# Nanobody substitutions against ribosomal protein uL10

The starting design is a 117-residue nanobody that sits against helices and a short loop of large ribosomal subunit protein uL10 from Pseudomonadota. All structures and binding outcomes here are computer predictions, not measurements.

Target: MGLSLDDKKAVVAEVSAQVANAQTIAVAEYRGIEVGDLTQLRKKARESGVYLRVLKNTLVRRAVAGTSFEGLSAAMTGPLIYSMSQDAVAAAKVLNDFAKTNDKLVLKAGCYSGKVLDQAAVKALASIPSRE

Starting design: QLQLVESGGGLVQAGGSMRLSCAASGFTFIDYVGWHRQAPGKQRELVAKIIDGETIYDDSVKGRFTISRDNTKNTVYLQMNSLKVEDTAVYYCAAADLRNPSAPFYWGQGTQVTVSS

Here is the predicted structure of the unmutated complex.
Amino acid sequence: MGLSLDDKKAVVAEVSAQVANAQTIAVAEYRGIEVGDLTQLRKKARESGVYLRVLKNTLVRRAVAGTSFEGLSAAMTGPLIYSMSQDAVAAAKVLNDFAKTNDKLVLKAGCYSGKVLDQAAVKALASIPSRE
Amino acid sequence: QLQLVESGGGLVQAGGSMRLSCAASGFTFIDYVGWHRQAPGKQRELVAKIIDGETIYDDSVKGRFTISRDNTKNTVYLQMNSLKVEDTAVYYCAAADLRNPSAPFYWGQGTQVTVSS
Repeated sequence: MGLSLDDKKAVVAEVSAQVANAQTIAVAEYRGIEVGDLTQLRKKARESGVYLRVLKNTLVRRAVAGTSFEGLSAAMTGPLIYSMSQDAVAAAKVLNDFAKTNDKLVLKAGCYSGKVLDQAAVKALASIPSRE
Repeated sequence: QLQLVESGGGLVQAGGSMRLSCAASGFTFIDYVGWHRQAPGKQRELVAKIIDGETIYDDSVKGRFTISRDNTKNTVYLQMNSLKVEDTAVYYCAAADLRNPSAPFYWGQGTQVTVSS
């Protein structure tokens, strides 16, 4: 059960590289999203240049430690899907737009360049034009 | 009292090498150790970290810097090779217990590294 040590190291390394390039990380709770809906979400993320992945919280916490995103660790509870983008808005927008039409995904929190955002703030960020 | 004390900084010419040390005392558990730096007018940034034996480096220092830890001496090192003028900064040692996501990071006072051309 679970990932091998080498697999966990590889995930932390991958996520760390994404975090190093990110301006924004957003997180959403997901609850039984159907395969077709998740495929649509992944397609939207790819089209928007957004890294999107279901990840174990303990691995993401390791990846963000010491970075400007470390404050997001306090929100990393429960089953989460993570989005990360160089664009200031895209990571939040992809999740927020999807949540508007799918109640199995609920935007929870985010972090923009070191500022931790609650649900209302990350939704507000999602509404700002990209490359602000 | 929990304490981190950096040493080893100073003036070095570009292309040179330098080794920083960070002595840690008073900690009962640490699963994060790292080096950060702050250049004039910039925010503090991660240089390298060790988490559960895994080392992670900022891209700007990969292949030139090596972080290591000697648990018997409670000391963290940063070996810096092929130094560039842009490496000039105050270097800070950091430590944390990541099992508690609300626990604070602990910081040293910093040691200045100046790289001259």

Numbering is sequential along each chain, not by an antibody scheme. The binder's Y32, H36, L98 and F105 surround target loop residues A65 and G66, while P101 rests on target S73. In CDR2, K49 hydrogen-bonds to the target backbone, I51 and D52 meet target R62, and E54 and I56 touch target K9 and S16, respectively.

Each mutant is made from and compared with the baseline, the best design so far.

## 1. I51Q+L98I

Problem: Is I51Q+L98I predicted to bind more strongly than the starting design?

Solution: No, far more weakly. In the baseline, I51 lies against target R62 and L98 against target A65; the mutant cannot be placed reliably. Added polarity or altered branching may spoil this packing, but the two effects cannot be separated.

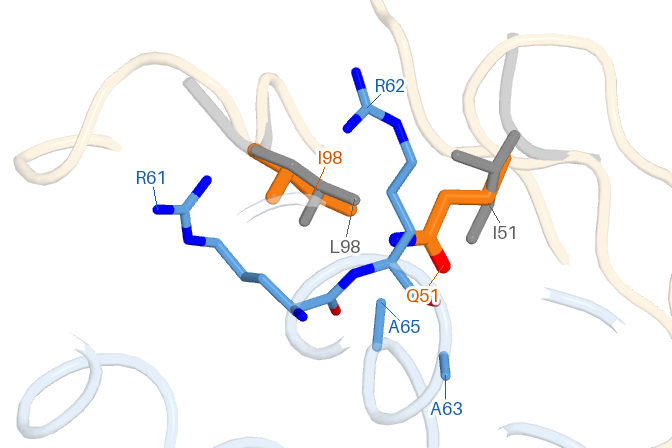
I51Q+L98I overlaid on the earlier pose near target R61, R62, A63 and A65, with old side chains gray, new ones orange and target residues blue. Each close-up shows one of several predicted models, with close polar atoms joined by dashes; some don't hold up in repeat predictions, and the text doesn't count them.

## 2. K49Y

Problem: Is K49Y expected to bind the target worse?

Solution: Yes, far worse. K49 hydrogen-bonds to the backbone of target R62, A63 and A65, where a helix ends. With tyrosine, the pose is uncertain. Lysine's charged tip probably suits the exposed carbonyls there as a ring cannot.

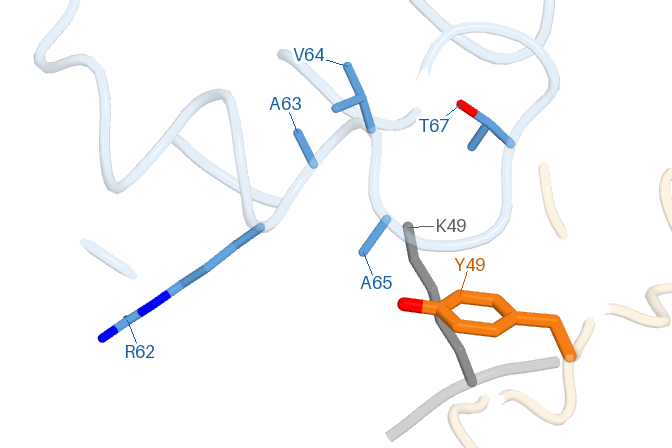
K49Y beside target R62, A63 and A65.

## 3. K49L+L98W

Problem: Does K49L+L98W lose or gain predicted affinity?

Solution: It loses a great deal, and no dependable pose emerges. Leucine cannot make K49's hydrogen bonds, and tryptophan may crowd target A65, where L98 rests. Either substitution could be responsible.

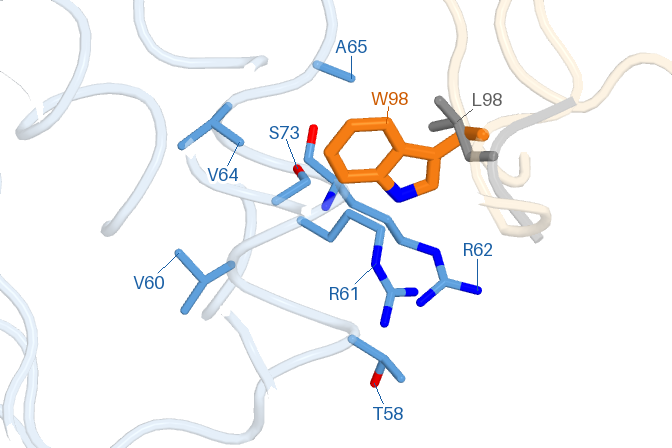
L98W overlaid on the earlier pose near target R61, R62 and A65.

## 4. P101G+F105Y

Problem: Is P101G+F105Y modelled as worse at binding than the baseline?

Solution: No, it is better, and both CDR3 substitutions carry forward. F105 packs against target A65, G66 and E70; tyrosine stays against E70 and adds hydrogen bonds to it and to the G66 backbone. Glycine trades proline's packing on target S73 for glancing contact with R61, S73 and A74. The new hydroxyl plausibly helps, though neither substitution is tested alone.

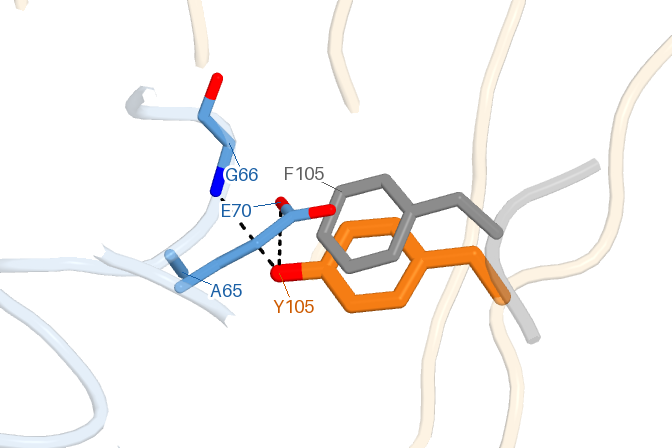
F105Y beside target A65, G66 and E70.

## 5. F29Y

Problem: Is F29Y a stronger predicted binder than the baseline?

Solution: No, about equivalent, so F29 stays. Neither ring at this CDR1 position keeps contact with the target, so the hydroxyl presumably finds no partner there.

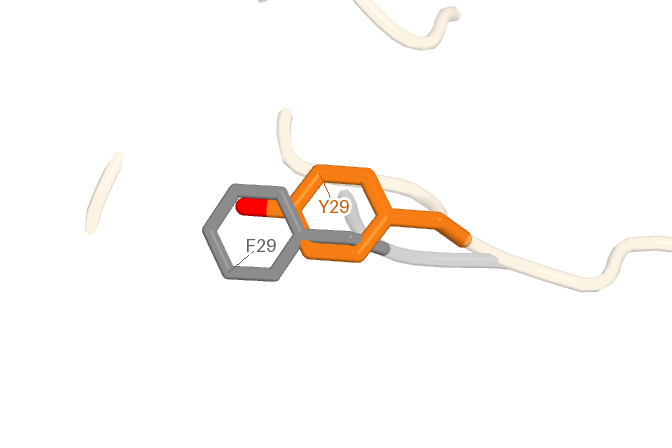
F29Y, with no target residue near enough to draw.

## 6. V33M

Problem: Is V33M going to bind worse in the prediction?

Solution: No, far better, and M33 joins the baseline. Neither valine nor methionine steadily touches the target, so contacts do not explain the gain. An indirect effect on CDR1, including neighbouring Y32, is possible.

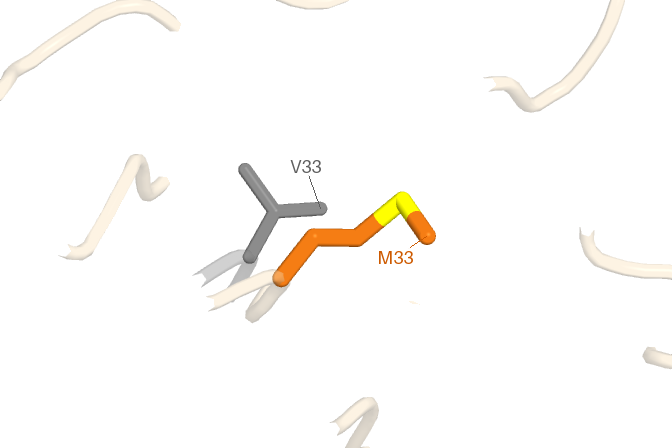
V33M, with no target residue close enough to show.

## 7. Y32S+Y105D

Problem: Does computed affinity fall or rise with Y32S+Y105D?

Solution: It falls sharply, leaving no trustworthy pose. Y32 covers target A65 and G66, while Y105 bonds to the G66 backbone and leans on E70. Both rings disappear, and aspartate may also repel E70; each substitution's share is unknown.

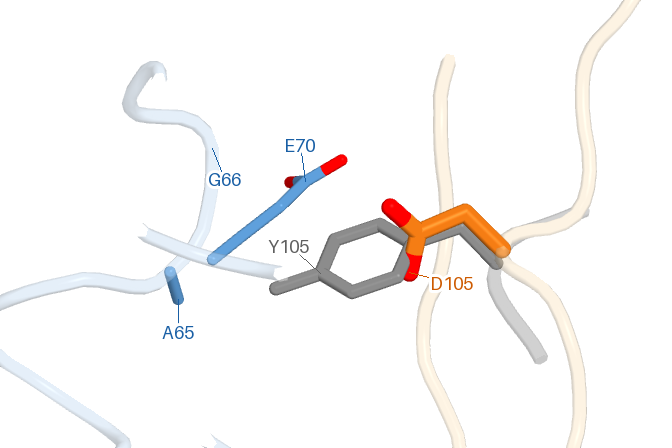
Y105D overlaid on the earlier pose near target A65, G66 and E70.

## 8. Y105N

Problem: Is Y105N predicted to be worse at binding?

Solution: Yes, far worse. Tyrosine's contacts with target G66 and E70 give way to an uncertain pose. Asparagine is neutral and can hydrogen-bond, which suggests that the ring's reach and surface matter.

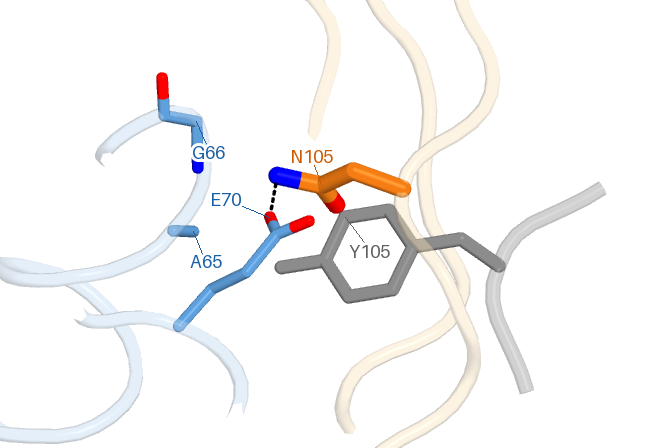
Y105N beside target A65, G66 and E70.

## 9. K49T

Problem: Is K49T expected to strengthen binding?

Solution: No, it weakens it greatly, and the mutant has no reliable placement. Threonine is probably too short to reach the backbone of target R62, A63 and A65. Like tyrosine and leucine, it also lacks lysine's charge.

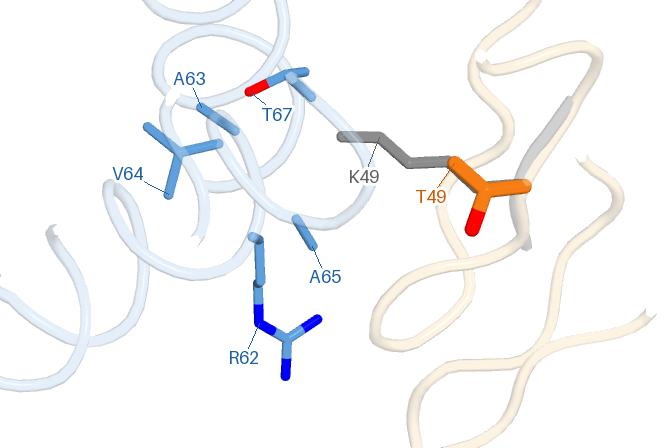
K49T overlaid on the earlier pose near target R62, A63 and A65.

## 10. L98Q

Problem: Is L98Q predicted to bind the target worse?

Solution: Yes, much worse. In this baseline, L98 nestles against target R62 and A65; glutamine yields no convincing pose. A polar amide likely suits alanine's methyl group and arginine's hydrocarbon stem poorly.

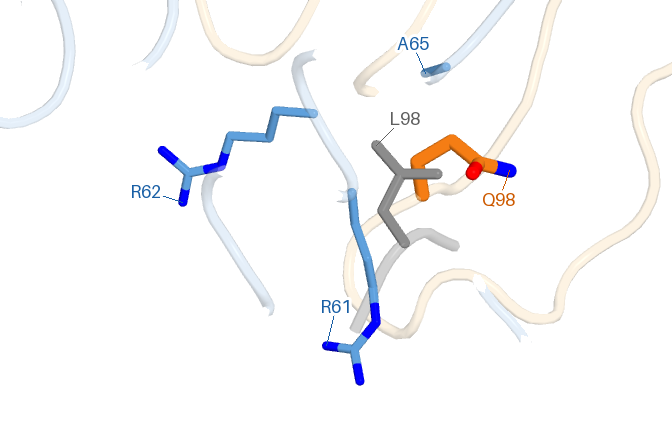
L98Q beside target R61, R62 and A65.

## 11. Y105T

Problem: Does Y105T lose or gain modelled affinity?

Solution: It loses heavily. Threonine drops the hydrogen bond to target G66 and only grazes E70. Elsewhere, binder K49 gains packing on A65, while binder Y32 loses it on G66. Again, a small polar residue seems unable to replace the ring.

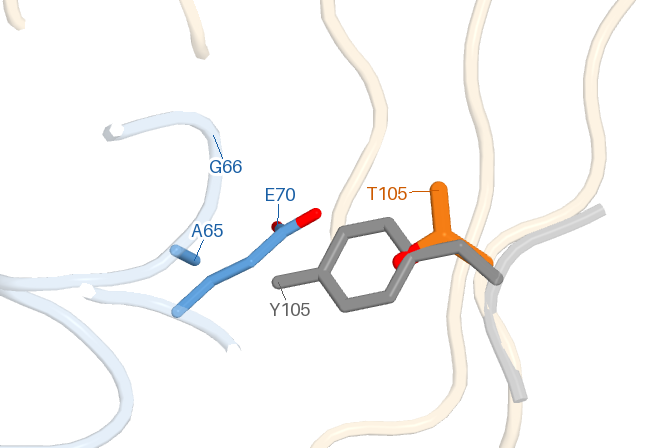
Y105T beside target A65, G66 and E70.

## 12. R99N

Problem: Is R99N, in CDR3, a worse predicted binder than the baseline?

Solution: Yes, worse. R99 hydrogen-bonds through its backbone to target R61, which asparagine merely brushes. The arginine side chain may help indirectly, by shaping the loop.

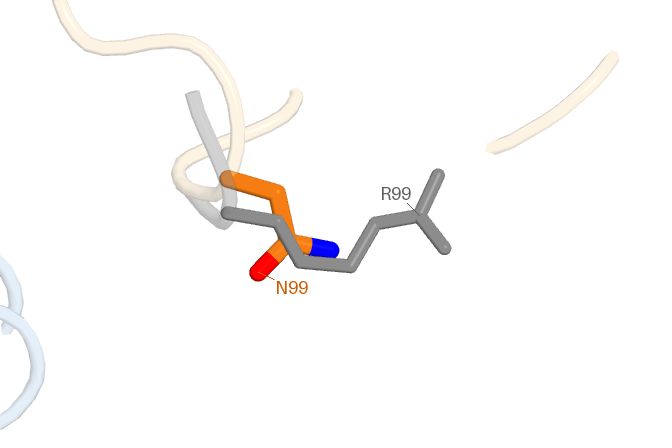
R99N, with no target residue near enough to draw.

## 13. R99S

Problem: Is R99S computed to bind more strongly?

Solution: No, far more weakly. Serine also reduces the bond with target R61 to a faint touch, consistent with a shifted loop. The contacts do not explain why it fares worse than asparagine.

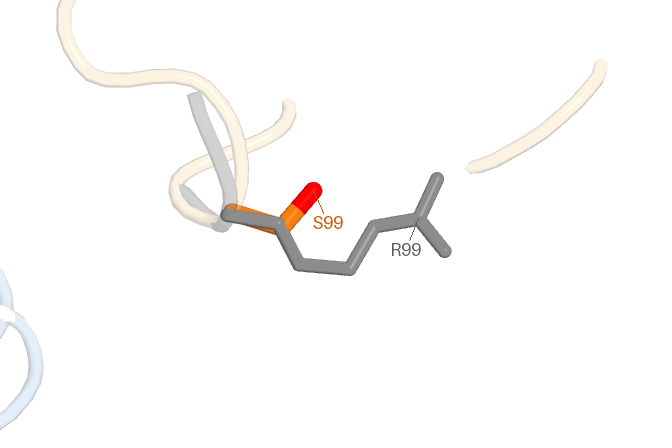
R99S, with no target residue close enough to show.

## 14. Y32L

Problem: Is Y32L expected to bind worse?

Solution: Yes, far worse. Y32 lies over target A65 and G66, whereas leucine leaves the pose in doubt. A flat ring probably fits these small residues better than a branched chain or the serine tried earlier.

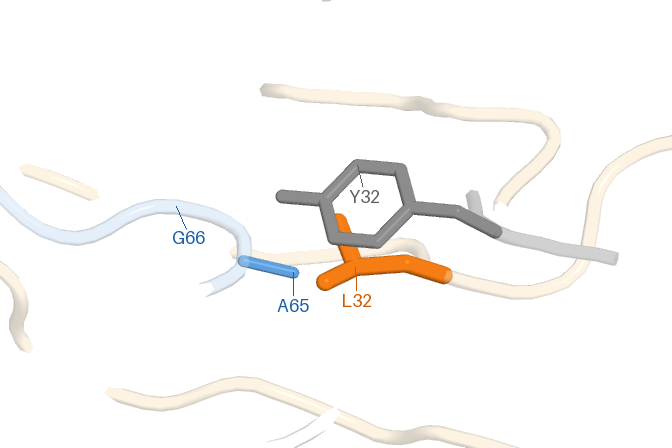
Y32L beside target A65 and G66.

## 15. E54D

Problem: Does E54D lose or gain predicted affinity?

Solution: It gains, and D54 is kept. E54 both packs against target K9 and forms a salt bridge with it in the baseline; aspartate retains only the packing. The shorter acid may fit CDR2 more comfortably, but the contacts do not account for the improvement.

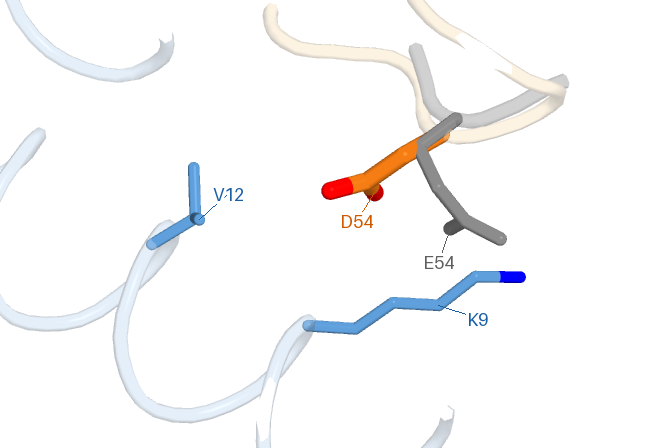
E54D beside target K9 and V12.

## The resulting design

The best design carries V33M+E54D+P101G+F105Y. It is predicted to bind far better than the start, with a confidently modelled interface.

Final design: QLQLVESGGGLVQAGGSMRLSCAASGFTFIDYMGWHRQAPGKQRELVAKIIDGDTIYDDSVKGRFTISRDNTKNTVYLQMNSLKVEDTAVYYCAAADLRNGSAPYYWGQGTQVTVSS

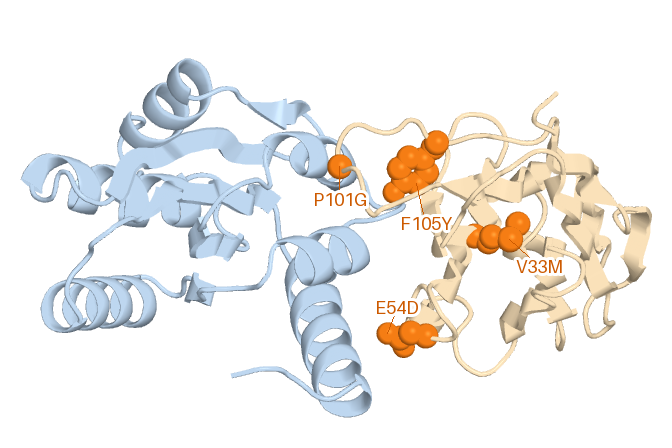
The final complex, with the target pale blue, the binder pale orange and side chains that differ from the start as orange spheres.

## What this target wants

The predictions favor a binder that encloses the target's A65–G66 loop and the helix end before it. Lysine at binder position 49 bonds to the target backbone, tyrosine at 32 covers A65, and leucine at 98 packs against R62 and A65. Position 105 appears to need an aromatic ring, with tyrosine able to bond to G66 and E70.

Around this core, binder I51 packs against target R62 and D52 forms a salt bridge with it, while framework H36 and L46 meet target G66. In the final model, binder G101 and target A74 share a backbone hydrogen bond. None of these supporting positions is tested alone. The predictions also favor M33, D54 and R99 in the binder, for reasons their side-chain contacts leave unclear.

They disfavor uncharged replacements for K49, loss of the ring at 32 or 105, glutamine at 98, and asparagine or serine at 99.